Engineer: The target is an MmcQ/YjbR family DNA-binding protein: MATTWADVDELAGRLPGAEARVAHEGSPAWHAGRHTFARLRWDDDGRELVQVWTGEMDTEPALADRRDTFVRIDTFRYRVTMWARLDRLDRSELAELLLESYDIRGGRRRRGTTGLDDLLR

The starting binder is a nanobody, numbered sequentially along its chain: QVQLVESGGGLVQAGGSLRLSCAASGRTSSIVASAWFRQAPGKEREFVAAVLRSGYIFYADSVKGRFTISRDNAKNTVFLQMNSLKPEDTAVYYCAAIDPSRGGDFSPDNFYWGQGTQVTVSS

Computed backbone of the complex, before any changes:
């Protein structure tokens, strides 16, 4: 089942201390404290993308060679983030991406025992 | 191209209500989001509310619970219902439409803009 930004809201809202924010330009985002961990974007065809933080390996050129997985990486310019097409993710994959990004952006110390199964309930 | 025409502005006393309309015409099929912004004298333009093509809606914190954005797809029209108005809401209100073929990020330089409608809230 394809996901949308509404699924990001539902899943991210289950993370401890996560807050929905809107930038001055109107872009919606989710924050762990003062750090953004998810942002809405679009590709040129109007498809919704989620920008998330990943490990440095996920933005390396070797990951860019995963053309069959281009929904997870659509630009090489960001060493620590990637853009994933929401319409190519299911909820489980989206939850994994959001949890990893949340942890990277400082949320890990807040989440206690909250994990992937808790997001997907 | 897309043209946006706002209407519904005016003078209202604090605590009152107004409903703004934004009619879109032209090549609207590529629009992924419609939004309202506002600009008070001497201030930068600021985000108010948006509705995505998917139906997802979000607001600036300063207007949550008081303003409601809605859309009539048959008429290509977006509305902003403004309740419990305060003098601080005084501004020119602008309708915006986001077309990712002009740029895939939230960059106001790439939005289509209306010419604005004045809202004045007196105390």
């Amino acid at each position: 089942m394809a996901t949308t930004w509404a699924d990001v809201d539902e899943l991210a809202g289950r993370l401890p201390g996560a807050e929905a924010r809107v930038a001055h330009e109107g872009s919606p985002a989710w924050h762990a404290g003062r750090h953004t961990f998810a942002r809405l974007r679009w590709d040129d065809d109007g498809r919704e993308l989620v920008q998330v933080w990943t490990g440095e390996m996920d933005t390396e050129p070797a990951l860019a060679d995963r053309r069959d997985t281009f929904v997870r990486i659509d630009t090489f310019r960001y060493r620590v983030t990637m853009w994933a097409r929401l319409d190519r993710l299911d909820r489980s994959e989206l939850a994994e991406l959001l949890l990893e990004s949340y942890d990277i952006r400082g949320g890990r110390r807040r989440r206690g025992t909250t994990g992937l199964d808790d997001l997907l309930r | 191209q897309v043209q946006l025409v706002e209407s519904g502005g005016g003078l209202v006393q604090a605590g009152g209500s107004l409903r703004l309309s934004c009619a879109a015409s032209g090549r609207t099929s590529s629009i992924v989001a419609s939004a309202w912004f506002r600009q008070a004298p001497g201030k930068e333009r600021e985000f108010v509310a948006a509705v995505l093509r998917s139906g997802y809606i979000f607001y600036a914190d300063s207007v949550k619970g008081r303003f409601t954005i809605s859309r009539d797809n048959a008429k290509n029209t977006v509305f902003l219902q403004m309740n419990s108005l305060k003098p601080e809401d005084t501004a020119v209100y602008y309708c915006a439409a986001i077309d990712p073929s002009r740029g895939g990020d939230f960059s106001p330089d790439n939005f289509y803009w209306g010419q604005g409608t004045q809202v004045t809230v007196s105390s």

Where does it sit?

Analyst: It covers two stretches of target strand and loop, Val22 to Pro28 and Leu40 to Glu48, plus a helical patch at Trp5, Ala6 and Asp9. All structures and outcomes here come from computation rather than experiment.

Engineer: The first candidate is F106L. In CDR3, Phe106 lies against target Glu25, Gly26, Ser27, Pro28 and Trp42. What happens?

Analyst: It ranks far worse, and the nanobody has no reliable placement. Leucine is hydrophobic too, but probably cannot span both stretches as a broad ring does.

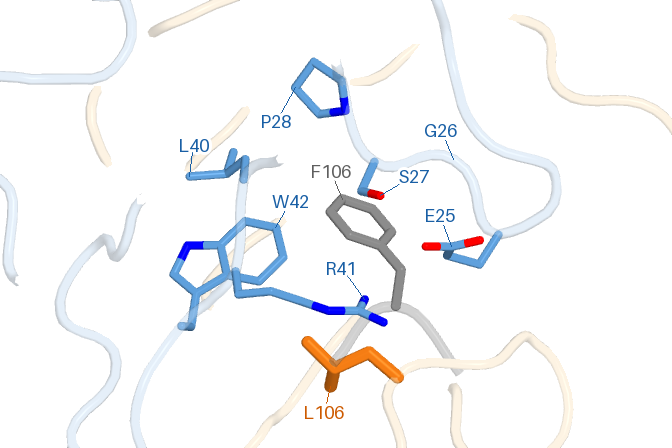
F106L near target Glu25 to Pro28 and Trp42, with the old side chain gray, the new one orange and target residues blue. Each close-up shows one of several predicted models, with close polar atoms joined by dashes; the text follows the consensus of the predictions, so the two can differ.

Engineer: What about V32N+I98V? Val32 in CDR1 contacts target Trp42 and Gly46, while Ile98 in CDR3 only grazes Trp42.

Analyst: The pair is predicted to be strongly deleterious, leaving the complex uncertain. A polar amide and a shorter side chain may weaken the hydrophobic cover around target Trp42, though their effects cannot be separated.

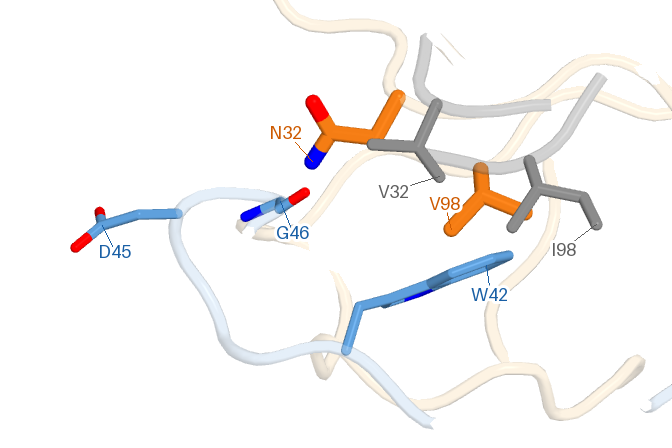
V32N+I98V with target Trp42, Asp45 and Gly46.

Engineer: Gly104 in CDR3 shares a backbone-to-backbone hydrogen bond with target Trp42. How does G104E fare?

Analyst: It ranks worse. The hydrogen bond disappears, and the glutamate merely brushes target Arg72. The loop may need glycine's small size or backbone freedom to approach the strand.

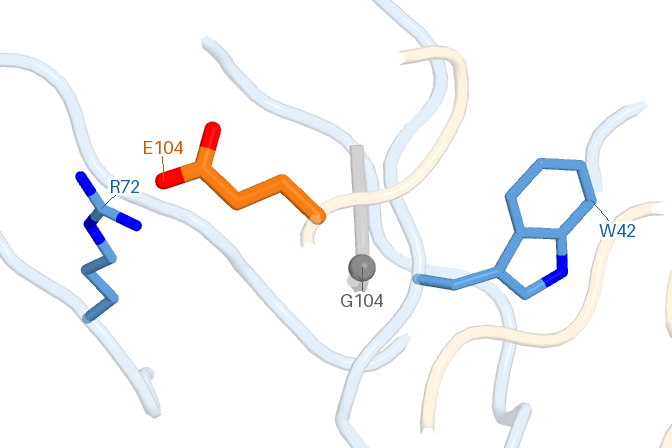
G104E with target Trp42 and Arg72.

Engineer: And G104W, replacing that same hydrogen-bonded glycine with a large aromatic?

Analyst: This is predicted to be deleterious too. The new ring rests on target Trp83, but the backbone bond is again absent. Two very different side chains lose it, suggesting that glycine's geometry is what matters.

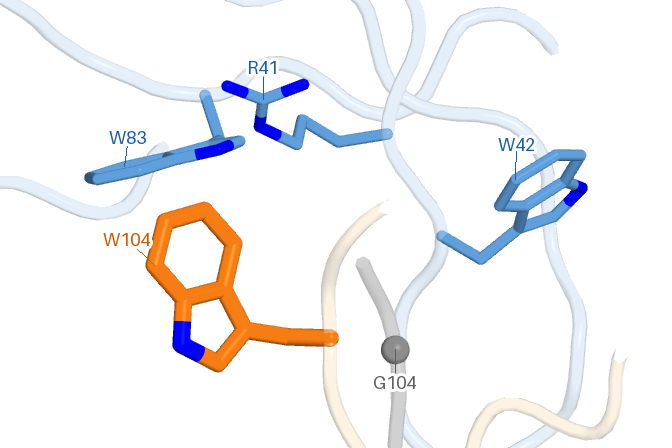
G104W with target Arg41, Trp42 and Trp83.

Engineer: Consider R53T+F106H. Arg53 in CDR2 hydrogen-bonds to the backbone of target Gly46, and the binder's Phe106 bridges the two stretches.

Analyst: That candidate ranks far worse, with no dependable binding arrangement. Threonine may be too short for arginine's bond, and histidine too small and polar for phenylalanine's place. Either or both could be responsible.

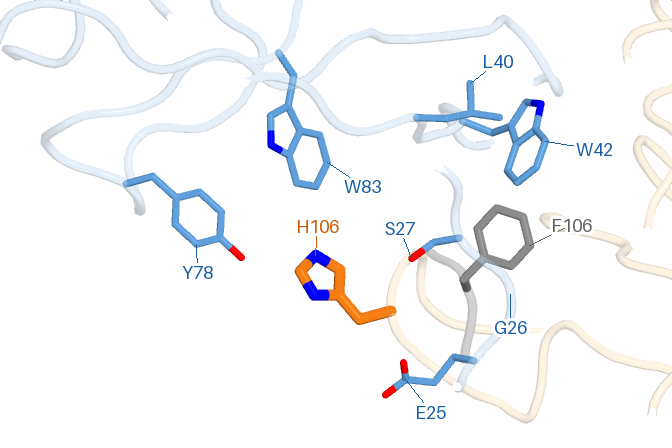
F106H laid onto the parent's pose, near target Glu25 to Ser27, Leu40 and Trp42.

Engineer: What does S54T+F106L do? Ser54 in CDR2 just reaches target Glu48, and Phe106 is the same bridging ring.

Analyst: It ranks worse than the parent sequence. Thr54 hydrogen-bonds to target Glu48, while Leu106 retains only target Trp42. The drop is smaller than with F106L alone, so the threonine's bond may partly compensate.

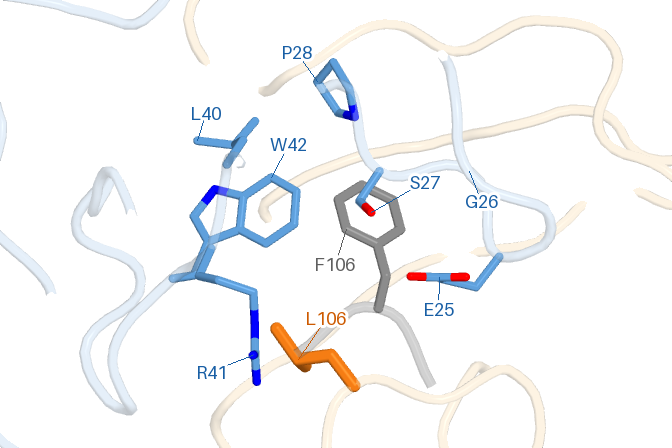
F106L from S54T+F106L, with target Glu25 to Pro28 and Leu40 to Trp42.

Engineer: F58D+Y59R changes neighbors in CDR2. Phe58 rests against target Val22 and Pro28, and Tyr59 skims Val22. What is the prediction?

Analyst: Strongly deleterious, and the nanobody cannot be placed with confidence. A carboxylate probably suits that nonpolar patch poorly, although the arginine may contribute.

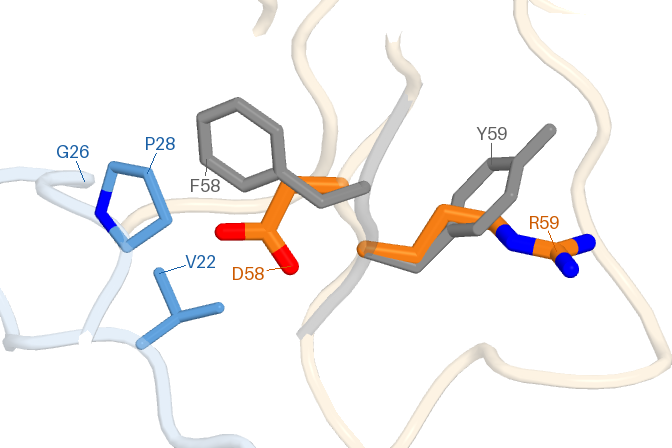
F58D+Y59R laid onto the parent's pose, with target Val22, Gly26 and Pro28.

Engineer: How about F58Y, at that same contact with target Val22 and Pro28?

Analyst: It is predicted to be beneficial and becomes the parent sequence. Tyr58 keeps both contacts and adds a hydrogen bond to the backbone of target Gly26. The likely advantage is that its hydroxyl reaches a polar partner while the ring still covers the nonpolar patch.

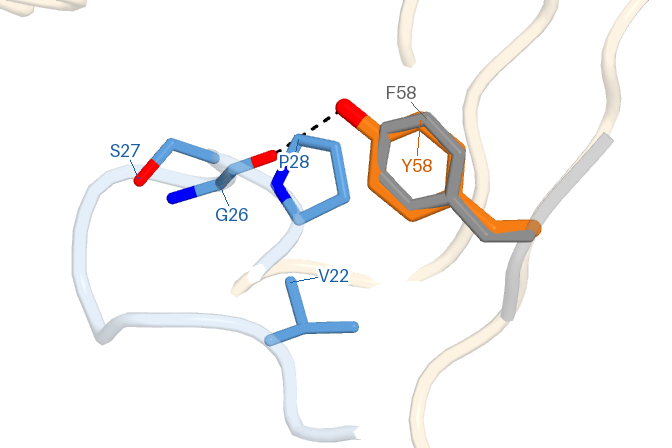
F58Y with target Val22, Gly26, Ser27 and Pro28.

Engineer: Then take I57T+Y58N. Ile57 in CDR2 has no lasting target contact, while Tyr58 has the packing and bond you just described.

Analyst: The pair ranks far worse. Thr57 finds no steady partner, and Asn58 only grazes target Val22 and Gly26 to Pro28. The binder's Phe106 loses target Gly26 to Pro28 and picks up Arg41, while its Phe111 gains target Glu25. Removing the ring at 58 may loosen the neighboring packing, though that mutation is not isolated.

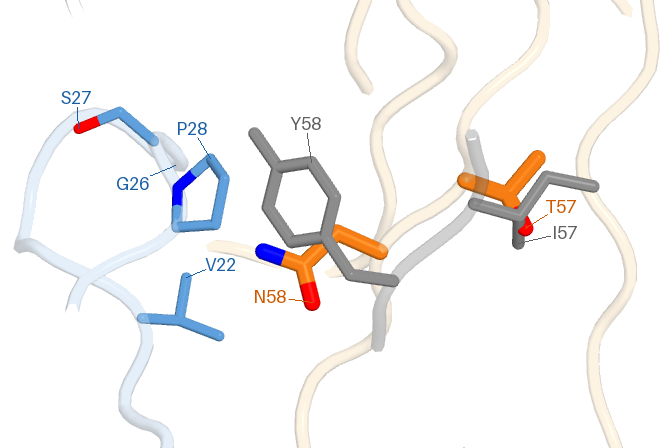
I57T+Y58N with target Val22, Gly26, Ser27 and Pro28.

Engineer: In the current parent sequence, Phe106 touches target Gly26, Ser27, Pro28, Leu40 and Trp42. What does F106Y give?

Analyst: It is predicted to be neutral, so phenylalanine stays. Tyrosine touches the same residues, suggesting that the ring does the work and the hydroxyl is simply tolerated.

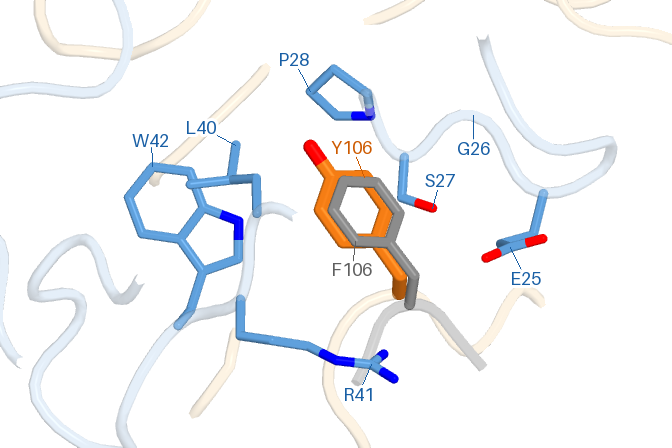
F106Y with target Glu25 to Pro28 and Leu40 to Trp42.

Engineer: And Y58L+P100Y? Tyr58 engages target Val22, Gly26 and Pro28, and Pro100 in CDR3 sits against target Gly46.

Analyst: This candidate ranks far worse. Tyr100 spreads across target Asp44, Asp45 and Gly46, and framework Phe47 gains a backbone hydrogen bond with target His24, but Leu58 keeps only target Pro28. The losses at 58 may outweigh those additions, or CDR3 may miss proline's rigidity.

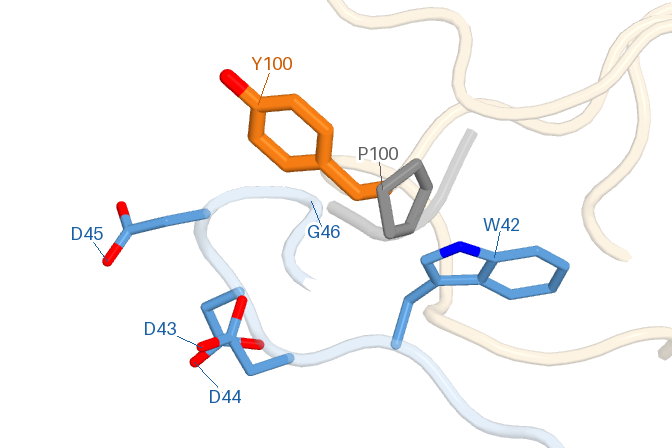
P100Y with target Trp42 through Gly46.

Engineer: Ile98 has no steady contact with the target in this parent sequence. What happens with I98L?

Analyst: It ranks better and is carried forward. Leu98 reaches target Trp42, although the binder's Phe106 loses that contact and its Pro108 leaves target Glu25. Leucine is the same size as isoleucine but branches farther from the backbone, which plausibly brings a methyl group onto the tryptophan.

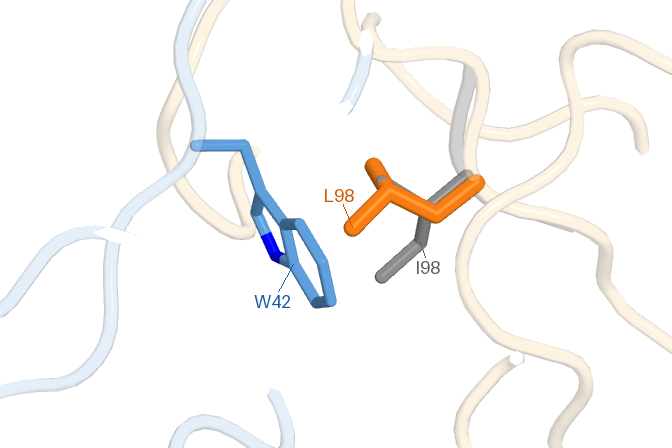
I98L with target Trp42.

Engineer: The binder's Ser54 now hydrogen-bonds to target Glu48. How does S54D compare?

Analyst: It ranks about the same, and serine stays. Asp54 puts a negative charge near the target's negative Glu48, while the binder's Phe106 regains target Trp42 and loses Leu40. Repulsion in place of a hydrogen bond would normally cost something, so the contacts do not clearly explain this result.

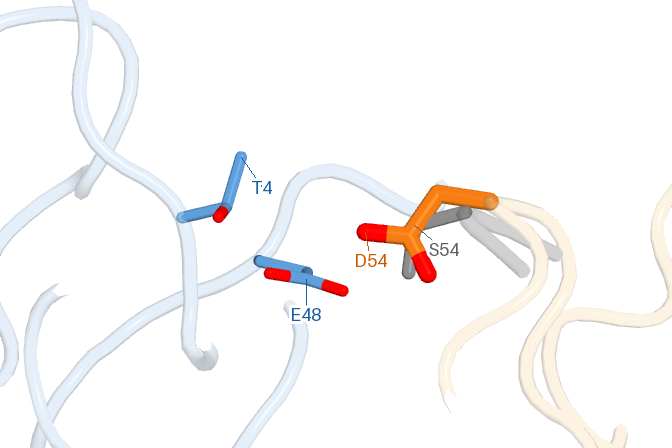
S54D with target Thr4 and Glu48.

Engineer: What about A33V+F111Y? Ala33 in CDR1 currently makes no consistent contact, and Phe111 in CDR3 lightly brushes target Glu25.

Analyst: The pair is predicted to be beneficial, and both mutations enter the parent sequence. Val33 meets target Trp42, as the binder's Pro100 and Phe106 now do, and Tyr111 hydrogen-bonds to the backbone of target Glu25. Fuller enclosure of the tryptophan and the new bond could each help, but neither mutation can be credited alone.

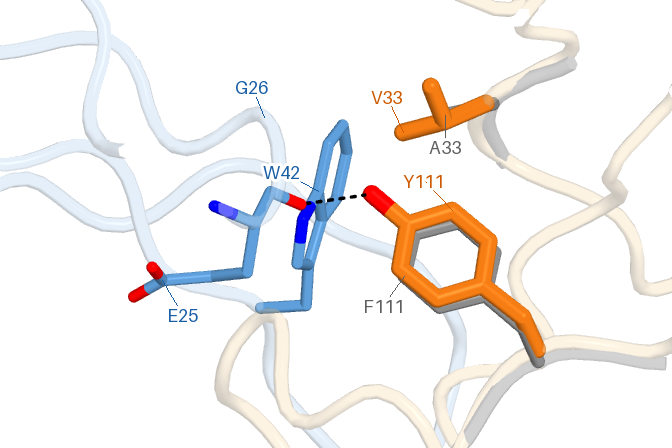
A33V+F111Y with target Glu25, Gly26 and Trp42.

Engineer: On this background, Phe106 contacts target Glu25 to Pro28, Leu40 and Trp42. How does F106Y fare here?

Analyst: It is again predicted to be neutral and is not kept. Tyr106 adds a hydrogen bond to target Trp42 and retains the packing except at Leu40. Meanwhile, the binder's Ser54 loses its bond to target Glu48, and its Pro100 leaves target Trp42. The gain and losses may cancel.

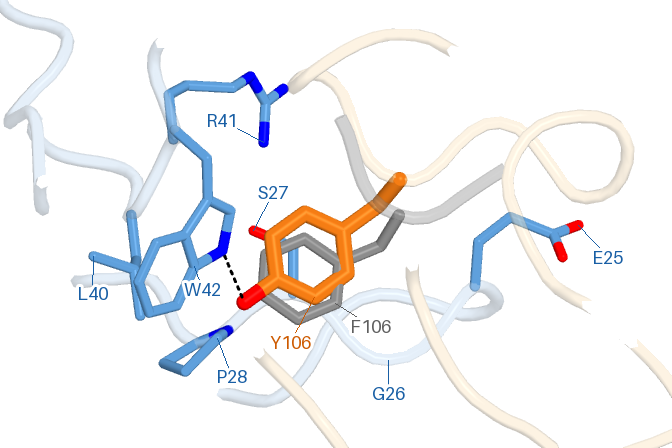
F106Y with target Glu25 to Pro28, Leu40, Arg41 and Trp42.

Engineer: Which design is best overall?

Analyst: The one carrying A33V+F58Y+I98L+F111Y, which ranks far better than the start and has a confidently predicted interface: QVQLVESGGGLVQAGGSLRLSCAASGRTSSIVVSAWFRQAPGKEREFVAAVLRSGYIYYADSVKGRFTISRDNAKNTVFLQMNSLKPEDTAVYYCAALDPSRGGDFSPDNYYWGQGTQVTVSS

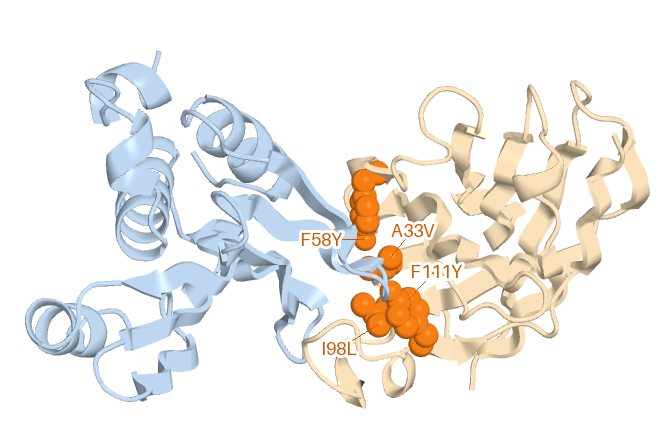
The final complex, with the target pale blue, the binder pale orange and side chains that differ from the start as orange spheres.

Engineer: What does this target want from a binder?

Analyst: The predictions favor nonpolar side chains around target Trp42, supplied by the binder's Val32, Val33, Leu52, Leu98, Pro100 and Phe106. At 106, either phenylalanine or tyrosine bridges to the target's Glu25 to Pro28 stretch, and glycine at 104 preserves the backbone bond with Trp42.

They also favor tyrosines that reach the target's loop backbone: Tyr58 at Gly26, with its ring over Val22 and Pro28, and possibly Tyr111 at Glu25. The binder's Arg53 and Tyr56 bond to target Gly46 and Asp9, and framework Phe37 and Phe47 add packing, but no candidate isolates their roles. Binder position 54 looks more tolerant.

The predictions argue against leucine at 106, glutamate or tryptophan at 104, and the combinations that remove the ring at 58, put histidine at 106 or make 32 polar. New contacts elsewhere do not make up for losing the ring at 58 or 106 in any of these candidates.